User: The target is a DUF1659 domain-containing protein from Alkalibacillus, and the binder is a nanobody.

Target sequence: MAQKIDSQLQLIYQTGVDGEGNSVFKTQRYNNVKPEATNDQVMTVAQALSNLCDHALSEAVRQDDTLLVGDQN

Starting nanobody: QVQLQESGGGLVQAGGSLRLSCAASGNIDSIKFLGWYRQAPGKEREFVAGILDGKTSYADSVKGRFTISRDNAKNTVYLQMNSLKPEDTAVYYCAAIDLDTLAVYWGQGTQVTVSS

A model of the two together, with the target as the first chain:
Amino acid sequence: MAQKIDSQLQLIYQTGVDGEGNSVFKTQRYNNVKPEATNDQVMTVAQALSNLCDHALSEAVRQDDTLLVGDQN
Amino acid sequence: QVQLQESGGGLVQAGGSLRLSCAASGNIDSIKFLGWYRQAPGKEREFVAGILDGKTSYADSVKGRFTISRDNAKNTVYLQMNSLKPEDTAVYYCAAIDLDTLAVYWGQGTQVTVSS
Repeated sequence: MAQKIDSQLQLIYQTGVDGEGNSVFKTQRYNNVKPEATNDQVMTVAQALSNLCDHALSEAVRQDDTLLVGDQN
Repeated sequence: QVQLQESGGGLVQAGGSLRLSCAASGNIDSIKFLGWYRQAPGKEREFVAGILDGKTSYADSVKGRFTISRDNAKNTVYLQMNSLKPEDTAVYYCAAIDLDTLAVYWGQGTQVTVSS
């Protein structure tokens, strides 16, 4: 009975290119995403926030912690 | 916990205008994003316009025709829709995003019908 217990959204923006031609990125993190939120709901948020950012969104990543074994109290 | 109530929809001829309103109430302290989405029959819900901390964004299909604004004192967001086209026909939904939890709240929707 696996259950998600924590979720984080990471928005990775390309902010520029350095003097050697390498892409430069900045990550905006959002903690406390409700674990029960669907990927479609999280994508809605990612799109909304990226539309308001001056930098191009490179990736949106959802990171979840999932409990596989219950409480042993 | 957050309630959104849309109003202002209706039937309008092509080239006409409507103004939609969405009032937010409840536990709104962390609601920073307010926006409008729409869904036509048989299509996916799509982004129309959003506002966050005074910064606005629009879908390409509505740029120059629609204007989003917010009354912070009333926690109400407006969508002024000008030069309406039949393809703007849809149910328009107000959306609010809690930036602490990234929860998305939706209103019940208001129908906009643009006749040719």

What is the site like?

Model: It combines helical residues Thr44, Val45, Ala48, Leu49, Asn51 and Leu52 with strand residue Tyr30 and loop residues Asn31 to Lys34, Cys53 and Asp54. Numbering is sequential along each chain, not by an antibody scheme. All structures and outcomes here are computed, not measured.

User: Would changing the binder's phenylalanine 33 to tyrosine and threonine 101 to valine alter binding?

Model: No, predicted binding is essentially the same. Neither version has a reliable placement on the target, so there are no contacts to compare. The start remains the best design so far.

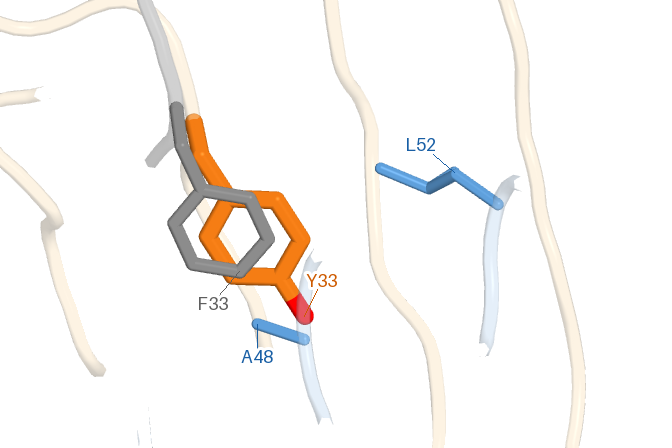
Phenylalanine 33 to tyrosine near target Ala48 and Leu52, with the old side chain gray, the new one orange and target residues blue. Here and below, any dashes link polar atoms that lie close in one sampled model; some don't hold up in repeat predictions, and the text doesn't count them.

User: Can a variant with isoleucine 97 to proline, leucine 99 to glycine and leucine 102 to tyrosine out-bind the start?

Model: No, it is predicted to fall short. Proline restricts a backbone and glycine loosens it, which might disturb CDR3, but the pose remains uncertain.

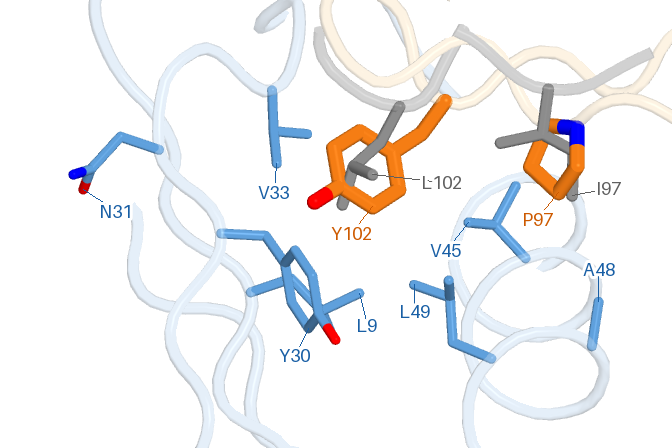
Leucine 102 to tyrosine and isoleucine 97 to proline, with target Tyr30, Val45 and Leu49.

User: What would you expect from leucine 52 to phenylalanine, serine 57 to threonine and isoleucine 97 to valine?

Model: Expect weaker binding than the start, likely. Two CDR2 side chains grow and one in CDR3 shrinks, with no dependable contacts to explain the loss.

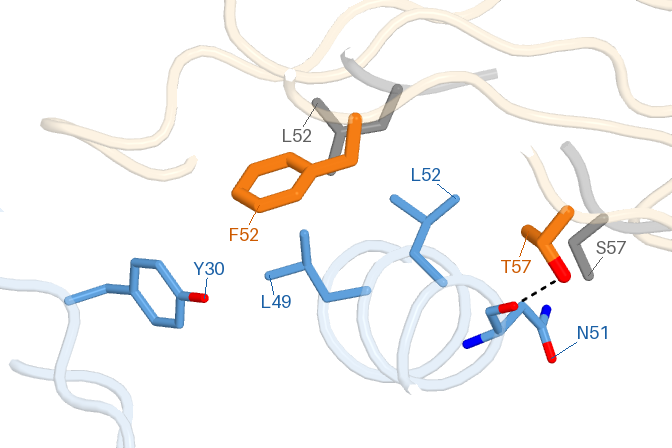
Binder leucine 52 to phenylalanine and serine 57 to threonine, with target Leu49, Asn51 and Leu52.

User: Give a verdict on leucine 52 to asparagine, serine 57 to isoleucine and aspartate 100 to phenylalanine: tighter, looser or the same?

Model: Looser than the start, by prediction. Redistributing CDR2's polarity and removing a CDR3 charge leaves the binding geometry unresolved.

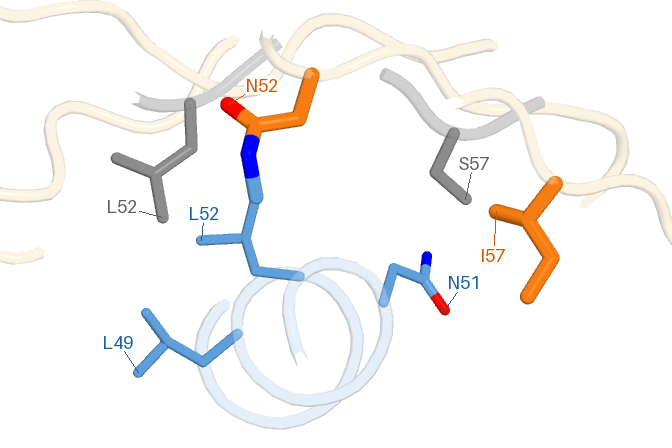
Binder serine 57 to isoleucine and leucine 52 to asparagine, with target Leu49, Asn51 and Leu52.

User: Would leucine 52 to tryptophan, lysine 55 to isoleucine and serine 57 to glutamine make it bind any differently?

Model: Yes, more weakly than the start, as modelled. This bulkier CDR2 also finds no convincing placement, so the cause is unclear.

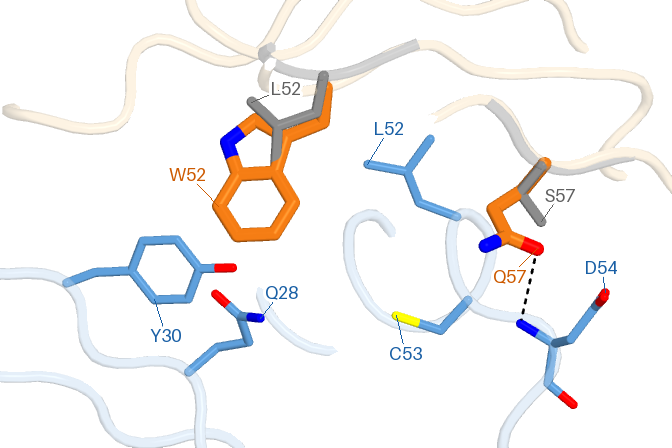
Binder leucine 52 to tryptophan and serine 57 to glutamine, with the old binder laid onto the new pose near target Tyr30, Leu52 and Asp54.

User: Can phenylalanine 33 to valine, threonine 101 to phenylalanine and valine 104 to threonine beat the start?

Model: No, predicted binding is weaker. CDR1 loses an aromatic ring and CDR3 gains one, again without a trustworthy pose.

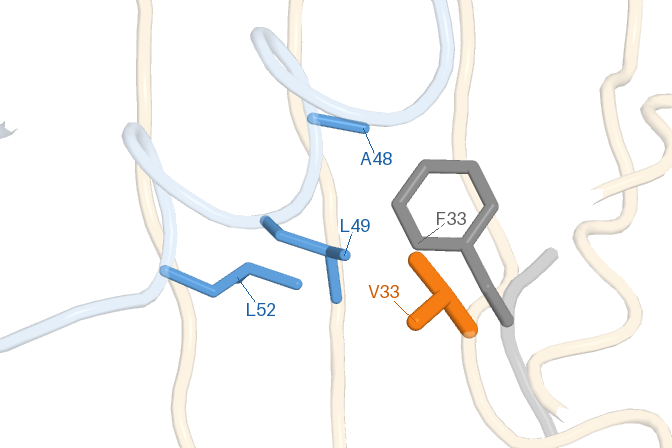
Phenylalanine 33 to valine, with target Ala48, Leu49 and Leu52.

User: What would you expect from threonine 101 to aspartate alone?

Model: Expect stronger binding, probably. A well-defined pose appears, with CDR3's Asp101 lying against target Lys34 and forming a salt bridge. That charge pairing plausibly anchors the loop, something threonine, valine and phenylalanine cannot offer. This becomes the best design so far.

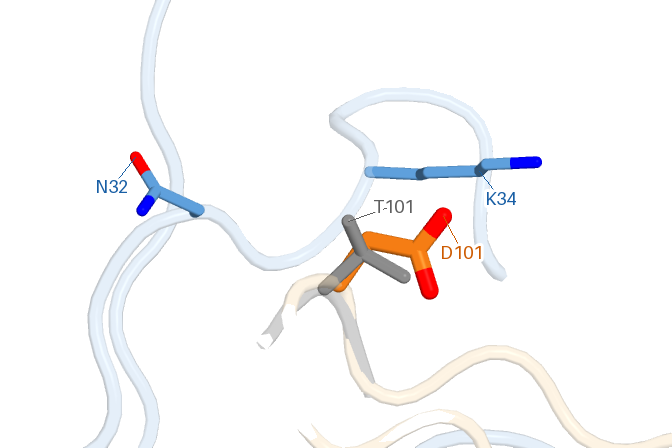
Threonine 101 to aspartate, with target Asn32 and Lys34.

User: On that design, is leucine 102 to tyrosine tighter, looser or the same?

Model: Looser, in the prediction. Binder Leu102 nestles among target Leu9, Tyr30, Val33 and Val45, whereas with tyrosine the pose becomes uncertain. This hydrophobic hollow probably has trouble accommodating a rigid ring with a polar tip. Leucine stays.

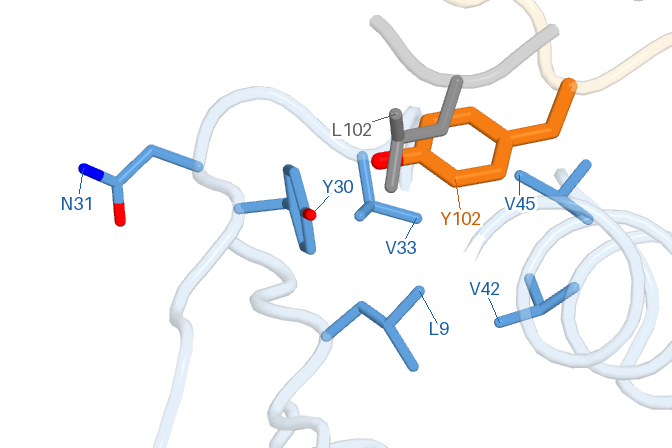
Leucine 102 to tyrosine, with target Leu9, Tyr30, Val33 and Val45.

User: Would lysine 55 to tyrosine, aspartate 100 to glutamine and aspartate 101 to isoleucine affect binding?

Model: Yes, it is predicted to weaken, so they are dropped. Beforehand, binder Lys55 pairs with target Asp54 and hydrogen-bonds to the backbone of target Leu52, Asp100 grazes target Asn32, and Asp101 pairs with target Lys34. Afterwards no reliable pose remains. Removing both salt bridges is a likely cause, though no change is isolated.

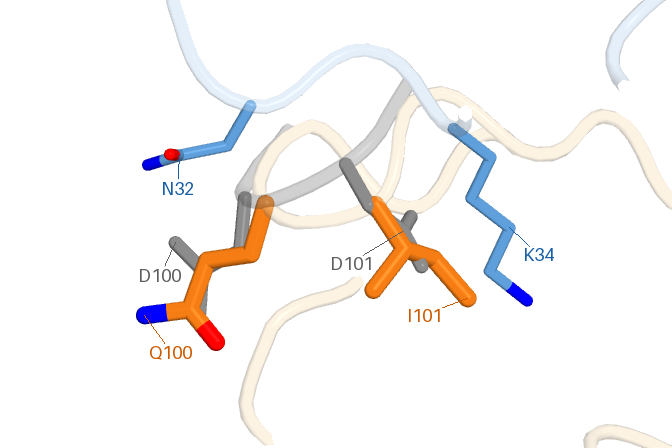
Aspartate 101 to isoleucine and aspartate 100 to glutamine, laid onto the earlier pose beside target Asn32 and Lys34.

User: Can phenylalanine 33 to tryptophan, leucine 34 to serine and leucine 102 to methionine out-bind the best design so far?

Model: Yes, the variant is predicted to, and all three carry forward. In CDR1, Phe33 rests on target Ala48 and Leu52, while Trp33 rests on Ala48 and hydrogen-bonds to its backbone, which a phenyl ring cannot do. Flexible Met102 keeps target Tyr30, Val33 and Val45 but loses Leu9. Binder position 34 makes no consistent contact either way. The hydrogen bond may help, but credit belongs to the set.

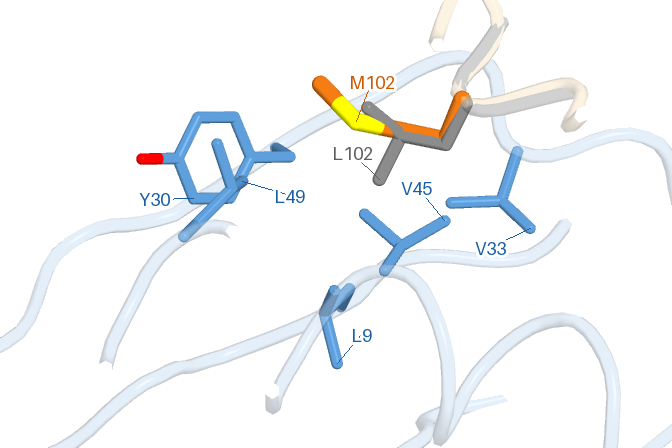
Leucine 102 to methionine, with target Leu9, Tyr30, Val33 and Val45.

User: What would you expect from lysine 32 to leucine, leucine 52 to glutamate and valine 104 to methionine?

Model: Expect stronger binding, probably, and these are kept. Binder Lys32 has no steady partner, but Leu32 reaches target Tyr30 and Leu49. Binder positions 52 and 104 still touch target Leu52 and Thr44, respectively. Elsewhere, Trp33 gains target Leu49 and Leu52, and Ile97 gains Leu49, while Met102 loses target Val45 and Trp106 loses Thr44. Better burial of Leu49 may explain the combined gain.

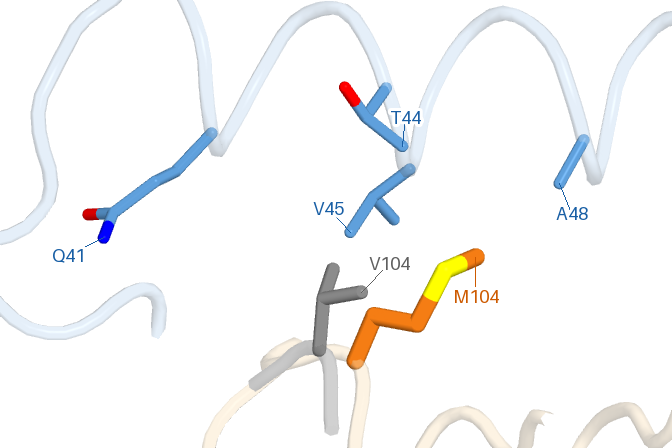
Valine 104 to methionine, with target Thr44, Val45 and Ala48.

User: What is the verdict on methionine 104 to isoleucine: tighter, looser or the same?

Model: Looser, as computed, so methionine stays. Ile104 keeps target Thr44 and adds Val45, so the contacts alone do not explain it. An unbranched side chain may simply fit this helix more comfortably.

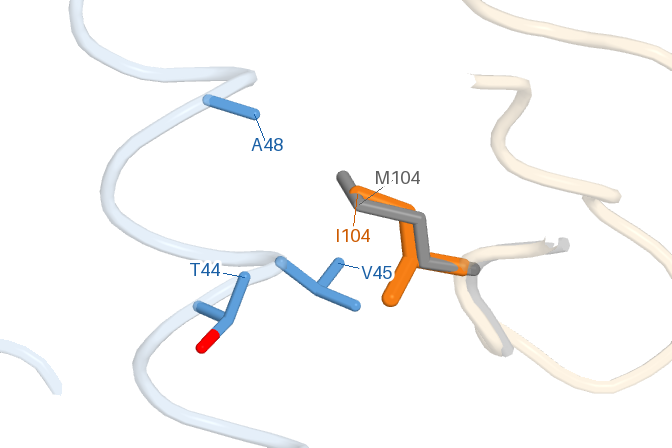
Methionine 104 to isoleucine, with target Thr44, Val45 and Ala48.

User: Would serine 57 to glycine and leucine 99 to serine leave it binding any differently?

Model: Yes, more strongly in the prediction, and both carry forward. Binder Leu99 only skims target Tyr30, Asn31 and Asn32, whereas Ser99 hydrogen-bonds through its backbone to Asn32. Ser57 contacts target Asn51 and Leu52 and bonds to Asn51's backbone, while Gly57 hardly reaches either. Binder Glu52 also leaves target Leu52. Smaller residues may let the loops settle despite those losses, but their contributions cannot be separated.

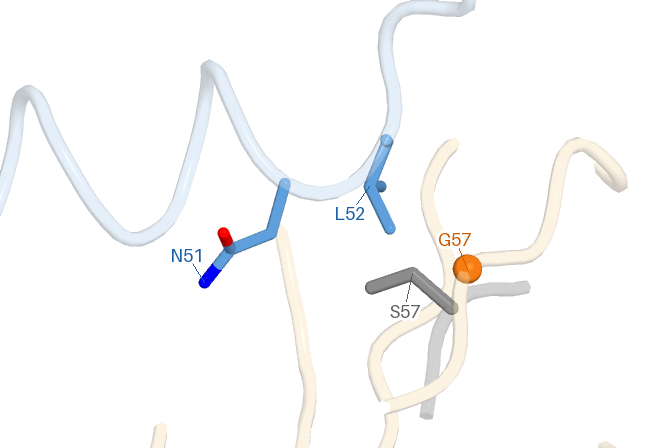
Serine 57 to glycine, with target Asn51 and Leu52.

User: Can glycine 57 to proline with isoleucine 97 to valine out-bind that design?

Model: No, it falls short in the prediction and is set aside. Pro57 restores packing with target Asn51 and Leu52, and binder Glu52 regains Leu52. However, Ile97 spans target Val45 and Leu49, while the shorter valine reaches only Val45. Less cover for Leu49 or a stiffer CDR2 could be responsible.

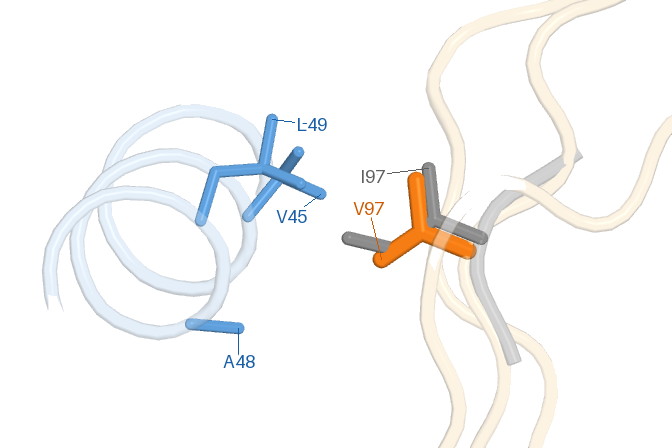
Isoleucine 97 to valine, with target Val45, Ala48 and Leu49.

User: What would you expect from threonine 56 to aspartate, aspartate 100 to glutamate and methionine 104 to proline?

Model: Expect weaker binding, likely, so none is kept. Binder positions 56 and 100 still only brush target Leu52 and Asn32, respectively. Pro104 trades target Thr44 for Val45, Leu32 loses target Tyr30, and Glu52 regains target Leu52. Proline may distort CDR3, though the other changes could contribute.

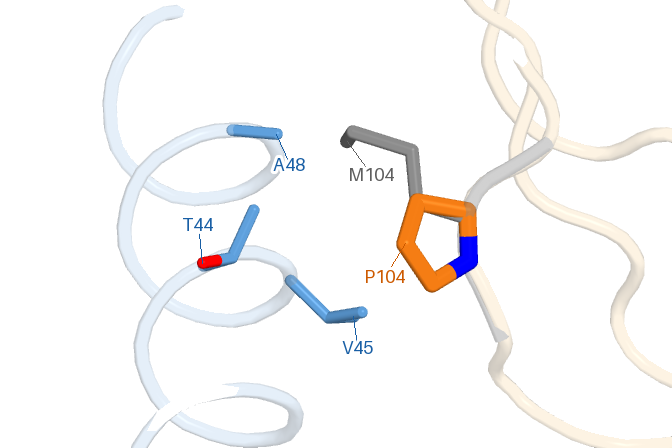
Methionine 104 to proline, with target Thr44, Val45 and Ala48.

User: Give a verdict on alanine 103 to leucine: tighter, looser or the same?

Model: About the same, as modelled, so alanine stays. Ala103 scarcely meets target Val45. Leu103 leans on target Lys34, but Asp101 loses its packing there and Ser99 loses its bond to target Asn32. The gain and losses seem to cancel.

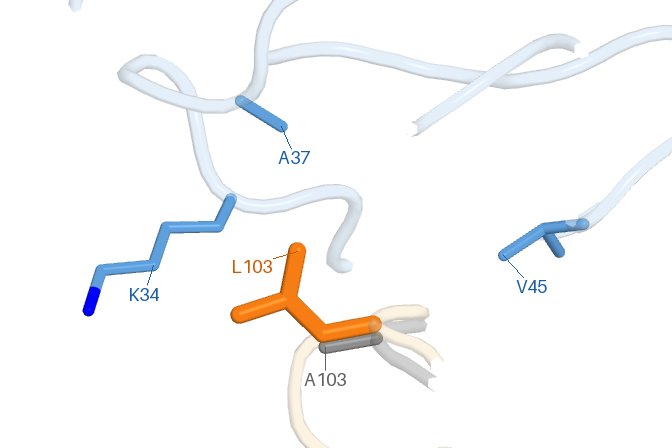
Alanine 103 to leucine, with target Lys34, Ala37 and Val45.

User: Which design is best overall?

Model: The one from the trial introducing Gly57 and Ser99, predicted to bind far better than the start, with a confidently modelled interface. It also carries Leu32, Trp33, Ser34, Glu52, Asp101, Met102 and Met104.

Final sequence: QVQLQESGGGLVQAGGSLRLSCAASGNIDSILWSGWYRQAPGKEREFVAGIEDGKTGYADSVKGRFTISRDNAKNTVYLQMNSLKPEDTAVYYCAAIDSDDMAMYWGQGTQVTVSS

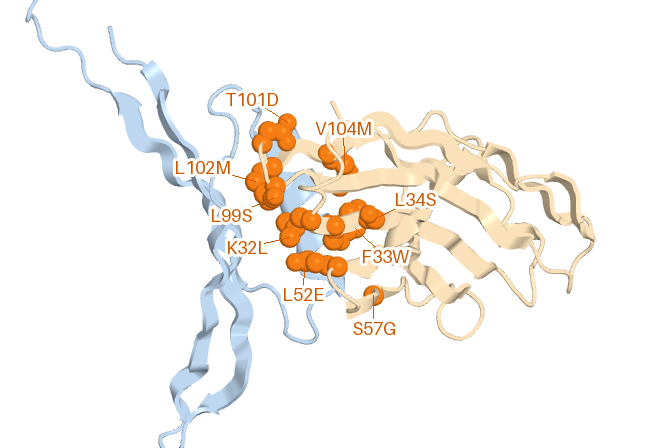
The final complex, with the target pale blue, the binder pale orange and side chains that differ from the start as orange spheres.

User: What does this target want from a binder?

Model: The predictions favor a hydrophobic center with polar anchors around it. Binder Leu32, Trp33 and Ile97 surround target Leu49, with Trp33 also bonding to the backbone of target Ala48. A flexible aliphatic residue at 102 suits target Tyr30 and Val33, Met104 meets target Thr44, and framework Phe47 meets target Asn51. Among the anchors, aspartate at 101 facing target Lys34 has the clearest support, as the only gain from a single change. Binder Lys55 and Ser99 add hydrogen bonds to target Leu52 and Asn32.

The predictions disfavor tyrosine at 102 and isoleucine at 104. Less certainly, because those changes come in groups, they favor small residues at 57 and 99, keeping the charges at 55 and 101, retaining isoleucine at 97, and avoiding proline at 57, 97 and 104.